# Mutations in a minibinder against an ArsR family regulator

The target is a bacterial transcriptional regulator of the ArsR family. Its binding site is largely helical, with adjoining loops and strands, and mixes hydrophobic and charged side chains.

Target sequence: MEELSNVADNLKLLGDKTRLAMLSLLKEREWCVCEFVAIFEISQPAISQHLRKLKAQGIVKENKRGQWVYYSLNIADKPYIQAVLDQMPDSKTILSSLNKEQINAVCE

Starting 94-residue minibinder: SRVARQRRRVREFVMEFFFNGEGEEELRRLLRELIELLAENGEEELAEDLRRILEENEQEFQNARERQRFAIRILMVLQRLRRRLRRRQRQQNQ

Predicted structure:
Amino acid sequence: MEELSNVADNLKLLGDKTRLAMLSLLKEREWCVCEFVAIFEISQPAISQHLRKLKAQGIVKENKRGQWVYYSLNIADKPYIQAVLDQMPDSKTILSSLNKEQINAVCE
Amino acid sequence: SRVARQRRRVREFVMEFFFNGEGEEELRRLLRELIELLAENGEEELAEDLRRILEENEQEFQNARERQRFAIRILMVLQRLRRRLRRRQRQQNQ
Repeated sequence: MEELSNVADNLKLLGDKTRLAMLSLLKEREWCVCEFVAIFEISQPAISQHLRKLKAQGIVKENKRGQWVYYSLNIADKPYIQAVLDQMPDSKTILSSLNKEQINAVCE
Repeated sequence: SRVARQRRRVREFVMEFFFNGEGEEELRRLLRELIELLAENGEEELAEDLRRILEENEQEFQNARERQRFAIRILMVLQRLRRRLRRRQRQQNQ
């Protein structure tokens, strides 16, 4: 498998506002699905699908703790992803933009 | 509604507390106001859930993980409230 194809696929995954915000949060600590749902105020199926896509490419990994599954970054061998995350605004700023969009859609 | 506006205000402060550890006193004050509004508006289950979170977390937080766990519990109640408010709005629009 050529590294170029994997890099292109991973960069396509990073081209989503929600996934970028999730990755920014994962820089700071590990998270479970319910915590992401509470922070992002989007459906649990939507959060779960984002995590499945990231896990399938090895960008995140799962750690089971009792009945909870936590996610953490798994990008030590993917320095181009680290470089993208280093250029991001902080996760609070990204989340504020996403939350304003959701609030406006509900109130319209 | 007053409940919807207070929920949004509480959410702003809990997010600030989650990320920066700032504004705890004001967050707790706003939470107590939301609890009163919830009780006045027939949302006693959610009011009791928030009361319990405050009672269980009266002591100083030892680290960011404890602070963030407290904040996440509040956010989860706020999300349940958001769902109930949206359901009421849809029923009124029918």

The binder presents helices 1 and 4 to a surface that includes target Glu35, Ala38, Ile39, Glu41 and Lys92. All structures and outcomes described here are computed, and none has been checked by experiment. Each trial modifies the best design so far and is compared with it.

## Trial 1: Q68R + Q79N

On binder helix 4, Gln68 hydrogen-bonds to target Arg29, and Gln79 rests against target Val37. The double mutant is predicted to bind more tightly, and both mutations are kept. Arg68 forms a salt bridge with target Glu35 while lying against the like-charged target Arg29. The shorter Asn79 hydrogen-bonds to the backbone of target Ala38 and contacts target Glu41. Either new polar interaction could account for the gain.

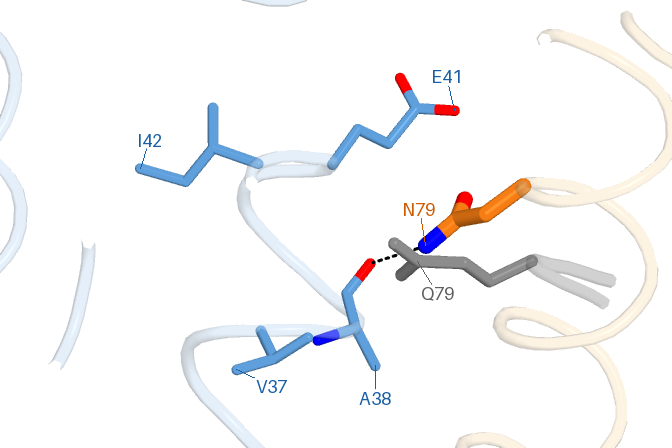
Q79N beside target Val37, Ala38, Glu41 and Ile42, with the old side chain gray, the new one orange and target residues blue. Each close-up shows one of several predicted models, with close polar atoms joined by dashes; a bond that most other predictions lack is treated as absent in the text.

## Trial 2: R8Q + M76R

Binder Arg8, on helix 1, contacts target Ile103, while Met76, on helix 4, only grazes target Ala38. Predicted binding is essentially unchanged, and neither mutation is kept. Gln8 and Arg76 reproduce the old contacts, which probably explains the tolerance.

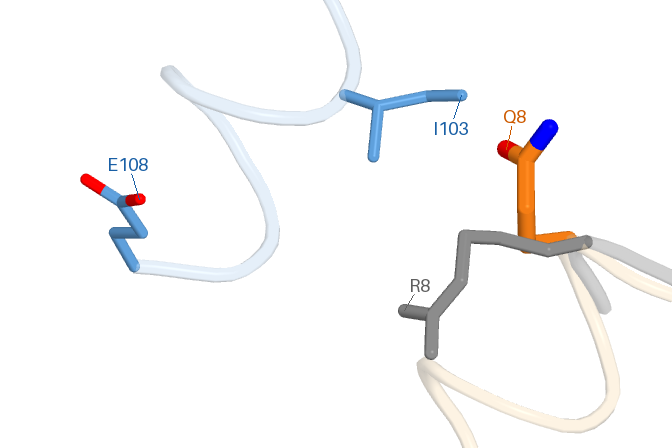
R8Q with target Ile103 and Glu108.

## Trial 3: N20D + I72V

Asn20 on binder helix 1 scarcely reaches target Lys92, and Ile72 on helix 4 sits against target Glu35 and Ala38. The pair is expected to help and is carried forward. Asp20 makes a salt bridge with target Lys92, and Val72 adds a contact with target Cys34. Binder Arg69 also engages target Trp68 and Tyr70. Charge pairing, a closer fit around the smaller valine, or both may be responsible.

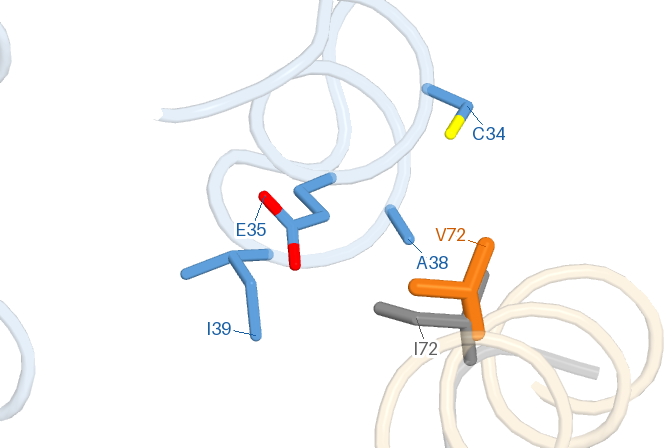
I72V with target Cys34, Glu35, Ala38 and Ile39.

## Trial 4: R65S + R69Q

On helix 4, binder Arg65 pairs with target Glu30 and hydrogen-bonds to target Tyr70, close to the target's own Arg65. Binder Arg69 contacts target Trp68 and Tyr70. The mutations leave predicted binding about the same and are set aside. Neither new residue holds a steady contact, suggesting that these interactions contribute little or that relief of charge repulsion offsets their loss.

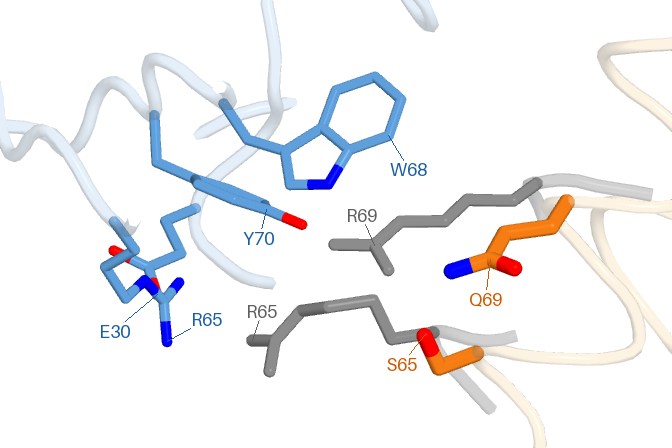
R65S + R69Q with target Glu30, Arg65, Trp68 and Tyr70.

## Trial 5: R7S + R65L

Arg7 on binder helix 1 forms a salt bridge with target Glu41, and binder Arg65 meets target Glu30 and Tyr70. The result is a predicted loss, so both arginines stay. Leu65 still touches target Tyr70, but Ser7 has no stable partner, and binder Arg11 loses its hydrogen bond to the backbone of target Ile39. Since position 65 accepts serine in trial 4, removing positive charge near target Glu41 is the likelier cause.

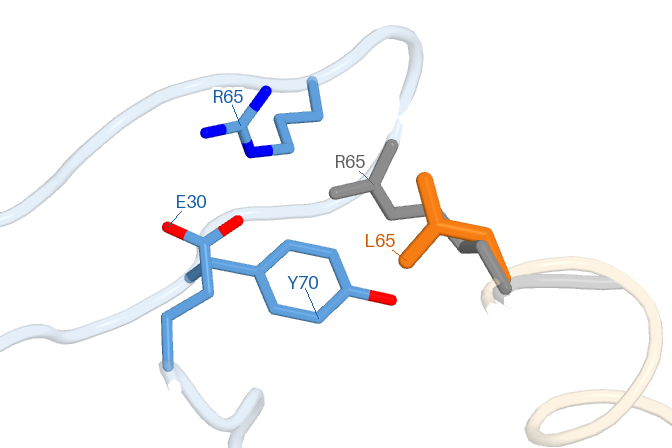
R65L with target Glu30, Arg65 and Tyr70.

## Trial 6: V72K + R82A

Binder Val72 nestles against target Cys34, Glu35 and Ala38, and Arg82, further along helix 4, pairs with target Glu41. This variant is predicted to bind far more weakly and is dropped. It cannot be placed reliably on the target, so its contacts are unknown. Lysine may crowd the valine's niche, and alanine cannot form a salt bridge.

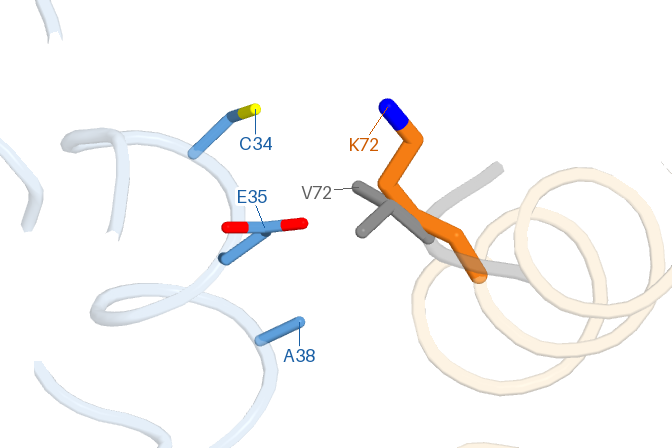
V72K with target Cys34, Glu35 and Ala38.

## Trial 7: R11I + R86K

Arg11 on binder helix 1 hydrogen-bonds to the backbone of target Ile39 and pairs with target Glu41, whereas Arg86 on helix 4 has no steady partner. Together the mutations are predicted to diminish binding sharply, and they are discarded. No dependable bound structure emerges. R11I is the stronger suspect, because an isoleucine side chain offers neither charge nor hydrogen-bond donors.

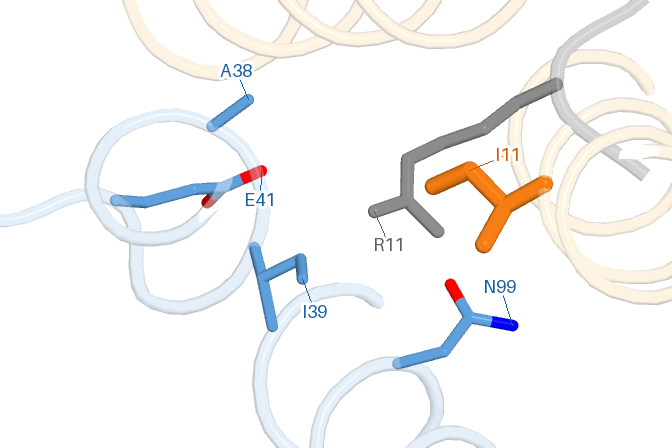
R11I with target Ala38, Ile39, Glu41 and Asn99.

## Trial 8: R68Q + R82Y

Binder Arg68 and Arg82 form salt bridges with target Glu35 and Glu41, respectively. A large predicted loss follows, and the arginines are retained. The variant's position on the target is uncertain. Both replacements are neutral, so poorer charge complementarity is a plausible cause, though their shares cannot be separated.

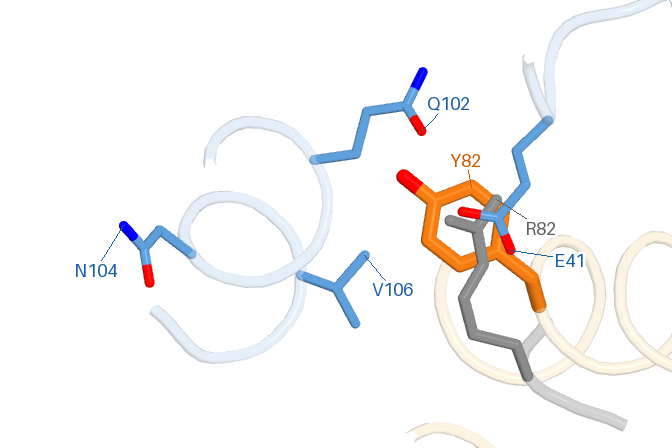
R82Y with target Glu41, Gln102, Asn104 and Val106.

## Trial 9: M15E

Met15 on binder helix 1 lies against target Ile39. Glutamate here is predicted to boost binding and joins the best design so far. Glu15 only brushes target Ile39 and Asn99, so its own contacts do not explain the gain. Binder Arg11, one helical turn away, regains a hydrogen bond to the backbone of target Ala38 that was lost in trial 1. The glutamate may help orient that arginine.

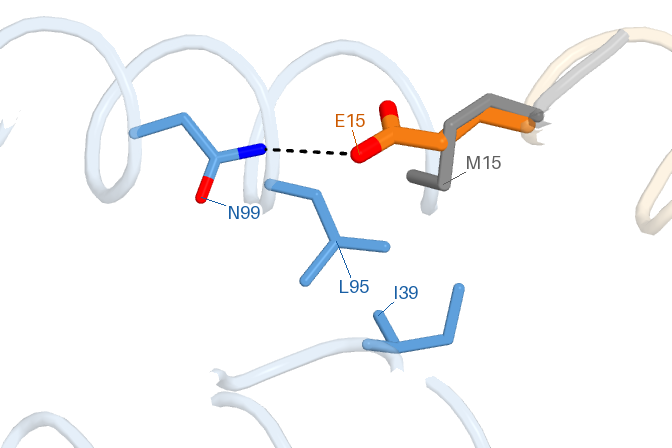
M15E with target Ile39, Leu95 and Asn99.

## Trial 10: R11I + D20Y

Binder Arg11 now engages target Glu41 and the backbone of target Ala38 and Ile39, while Asp20 pairs with target Lys92. The combination is expected to hurt severely and is not kept. The complex cannot be modelled with confidence. Both mutations remove a paired charge, and the similar outcome in trial 7 points toward R11I without isolating it.

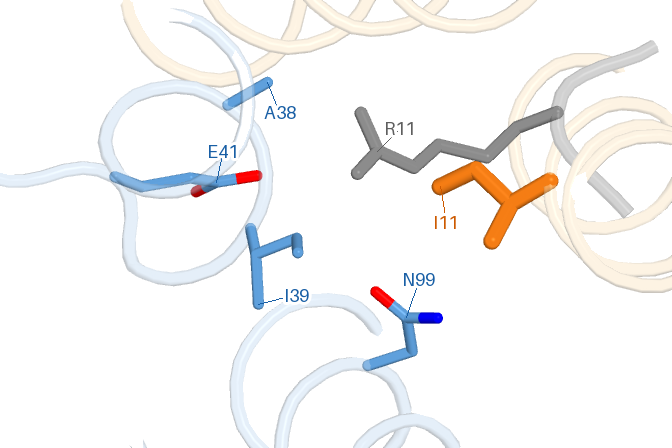
R11I near target Ala38, Ile39, Glu41 and Asn99.

## Trial 11: R65D + R69Q

In the best design so far, binder Arg65 lies near target Arg65, and binder Arg69 leans on target Trp68. The predicted effect is neutral, so the design stays as it is. Asp65 only skims target Arg65 and Tyr70, and Gln69 makes no lasting contact. Tolerance of even a charge reversal suggests that this edge of the interface matters little.

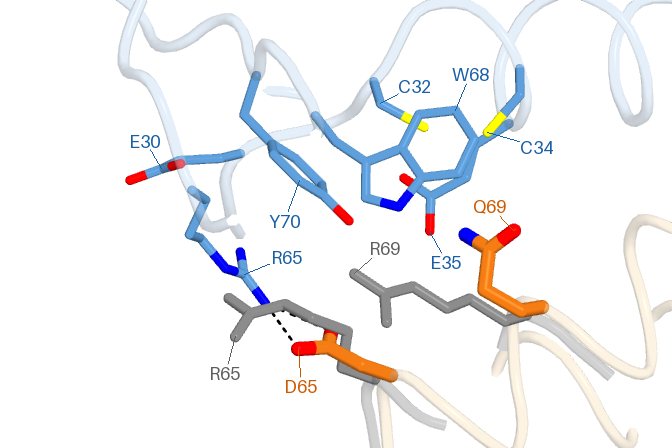
R65D + R69Q with target residues including Glu30, Arg65, Trp68 and Tyr70.

## Trial 12: R68M

Binder Arg68 runs alongside target Arg29 and forms a salt bridge with target Glu35. With methionine, the design is predicted to bind much more weakly, and the mutation is rejected. No reliable binding mode is found. Methionine is long and flexible but uncharged, so this single change suggests that pairing with target Glu35 outweighs any repulsion from target Arg29.

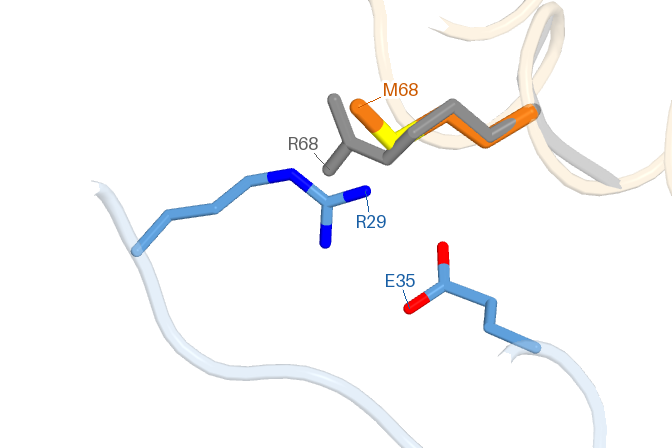
R68M, overlaid on the earlier design's pose, with target Arg29 and Glu35.

## Trial 13: F19I + R86P

Phe19 on binder helix 1 covers target Leu25, Trp31 and Leu95, and Arg86 now touches target Val106. The pair is predicted to diminish binding and is left behind. Ile19 contacts target Lys92 and Leu95 but misses target Leu25 and Trp31, while Pro86 has no steady partner. Isoleucine may underfill the hydrophobic patch, and proline may disrupt helix 4.

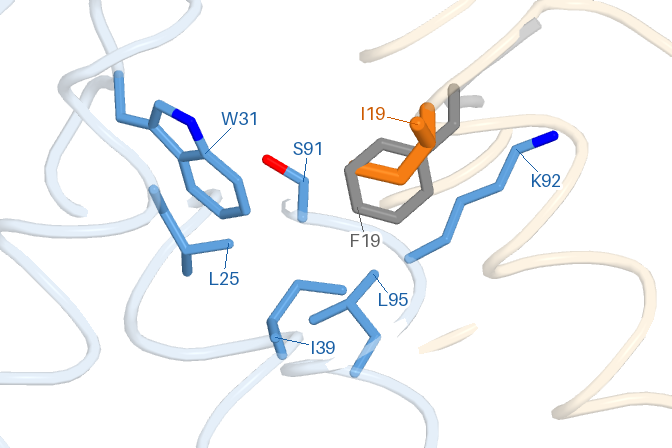
F19I with target Leu25, Trp31, Ile39, Ser91, Lys92 and Leu95.

## Trial 14: E15R + R82K

Binder Glu15 lightly touches target Ile39 and Asn99, and Arg82 pairs with target Glu41. These mutations are expected to hurt, and neither is adopted. Lys82 preserves the salt bridge and Arg15 makes only glancing contacts, but binder Arg11 and Asn79 both lose their hydrogen bonds to the backbone of target Ala38. A positive charge at position 15 may displace Arg11, consistent with trial 9, although R82K could also contribute.

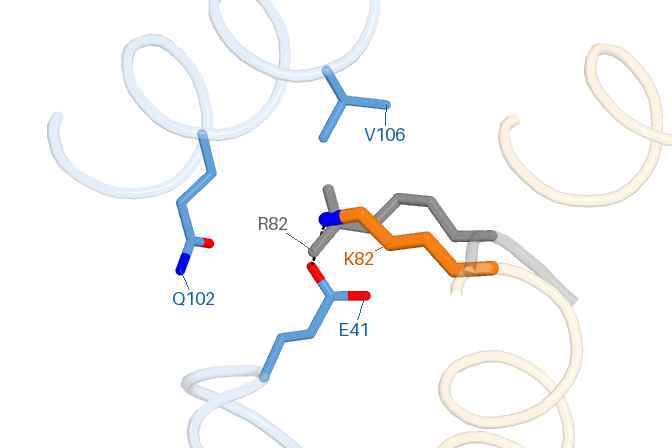
R82K with target Glu41, Gln102 and Val106.

## Trial 15: M76V

Binder Met76 now lies across target Val37 and Ala38. Valine brings a predicted loss, so methionine remains. The short, branched side chain makes no stable contact and is also less favorable in a helix. Reach may be what matters, since the long arginine is tolerated in trial 2.

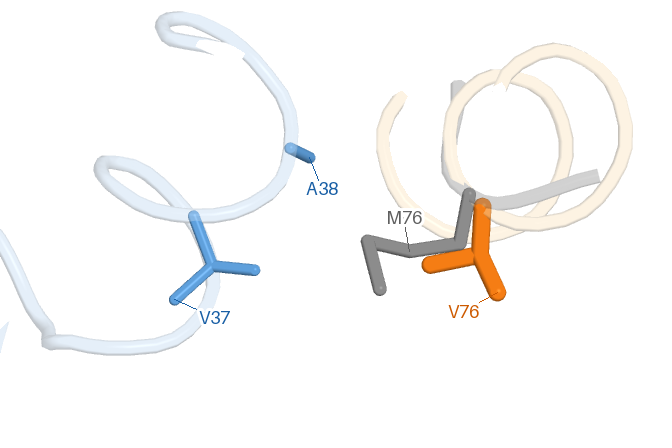
M76V with target Val37 and Ala38.

## Trial 16: V72I + N79R

Binder Val72 contacts target Cys34, Glu35 and Ala38, and Asn79 hydrogen-bonds to the backbone of that alanine. Far weaker binding is predicted, and the variant is discarded. Ile72 loses target Cys34, Arg79 bonds to the backbone of target Ile42 instead, and binder Arg11 releases target Ala38. Both larger side chains may spoil the close fit around this alanine, although isoleucine is accommodated in the starting design.

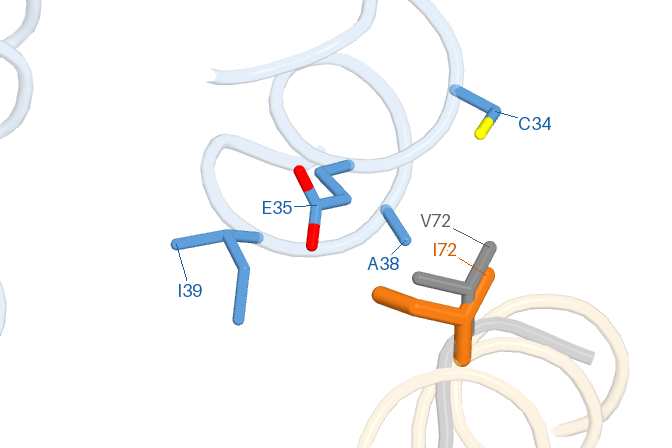
V72I with target Cys34, Glu35, Ala38 and Ile39.

## Trial 17: R68Y + R69K

Binder Arg68 pairs with target Glu35 beside target Arg29, and Arg69 rests on target Trp68. The mutations are expected to hurt greatly and are not carried forward. Lys69 keeps the tryptophan contact, while Tyr68 hydrogen-bonds to target Arg29 but cannot replace the salt bridge. As in trial 12, the missing charge at position 68 is the probable cause.

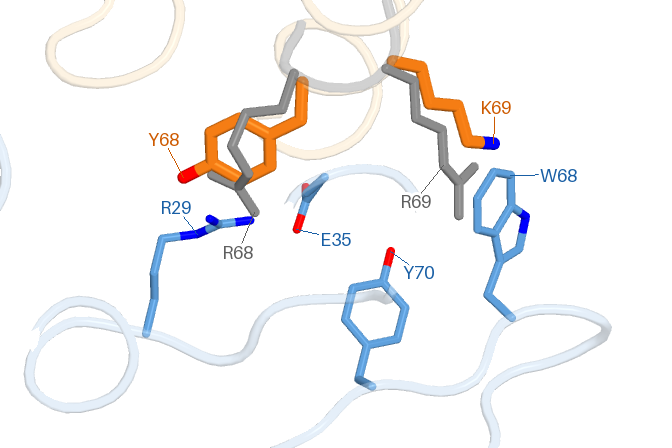
R68Y + R69K with target Arg29, Glu35, Trp68 and Tyr70.

## Trial 18: F18M

Phe18 on binder helix 1 sits among target Trp31, Glu35 and Ile39. Its replacement gives a large predicted loss, and phenylalanine is retained. Met18 still meets target Trp31 and Glu35 but no longer reaches target Ile39, and binder Val72 loses target Cys34. The rigid ring probably fills this space and supports neighboring contacts better than a flexible chain does.

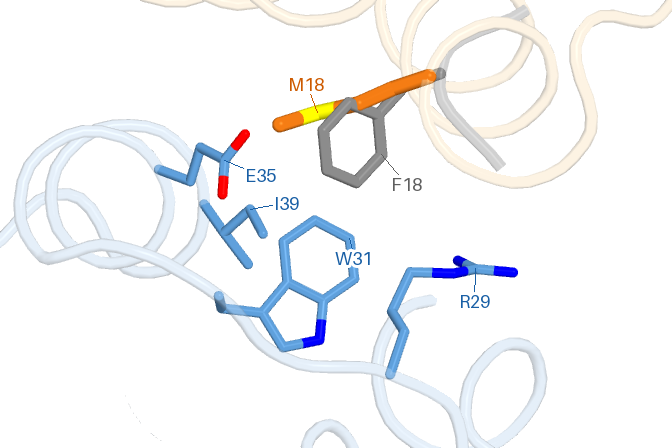
F18M with target Arg29, Trp31, Glu35 and Ile39.

## Final design: M15E + N20D + Q68R + I72V + Q79N

The best design overall, reached in trial 9, is predicted to bind far more tightly than the start, and its interface is modelled with confidence.

Final sequence: SRVARQRRRVREFVEEFFFDGEGEEELRRLLRELIELLAENGEEELAEDLRRILEENEQEFQNARERRRFAVRILMVLNRLRRRLRRRQRQQNQ

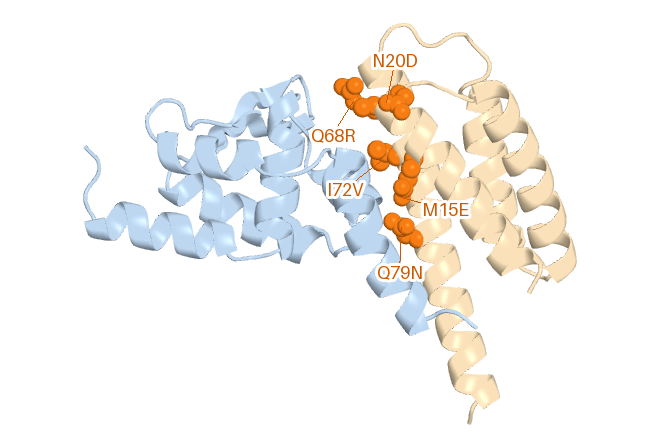
The final complex, with the target pale blue, the binder pale orange and side chains that differ from the start as orange spheres.

## What the predictions favor

The predictions favor positive charge facing target Glu35 and Glu41. The clearest case is binder Arg68, opposite target Glu35. Paired mutations also implicate binder Arg11, Arg82 and possibly Arg7 around target Glu41. Binder Glu16 and Asp20 complement target Lys92, though neither is tested alone, and glutamate is preferred at binder position 15, perhaps because it positions Arg11.

The hydrophobic surface around target Trp31 favors binder Phe18 and probably Phe19. Around target Ala38, the preferred binder arrangement is a compact Val72, a long Met76, and hydrogen bonds from Arg11 and Asn79 to the target backbone. Binder positions 8, 65 and 69 appear permissive.

The predictions argue against neutral residues at binder positions 11, 68 and 82, loss of the aromatic rings at 18 and 19, and a short, branched side chain at 76. Paired mutations also caution against added bulk at 72 and 79, positive charge at 15 and proline at 86.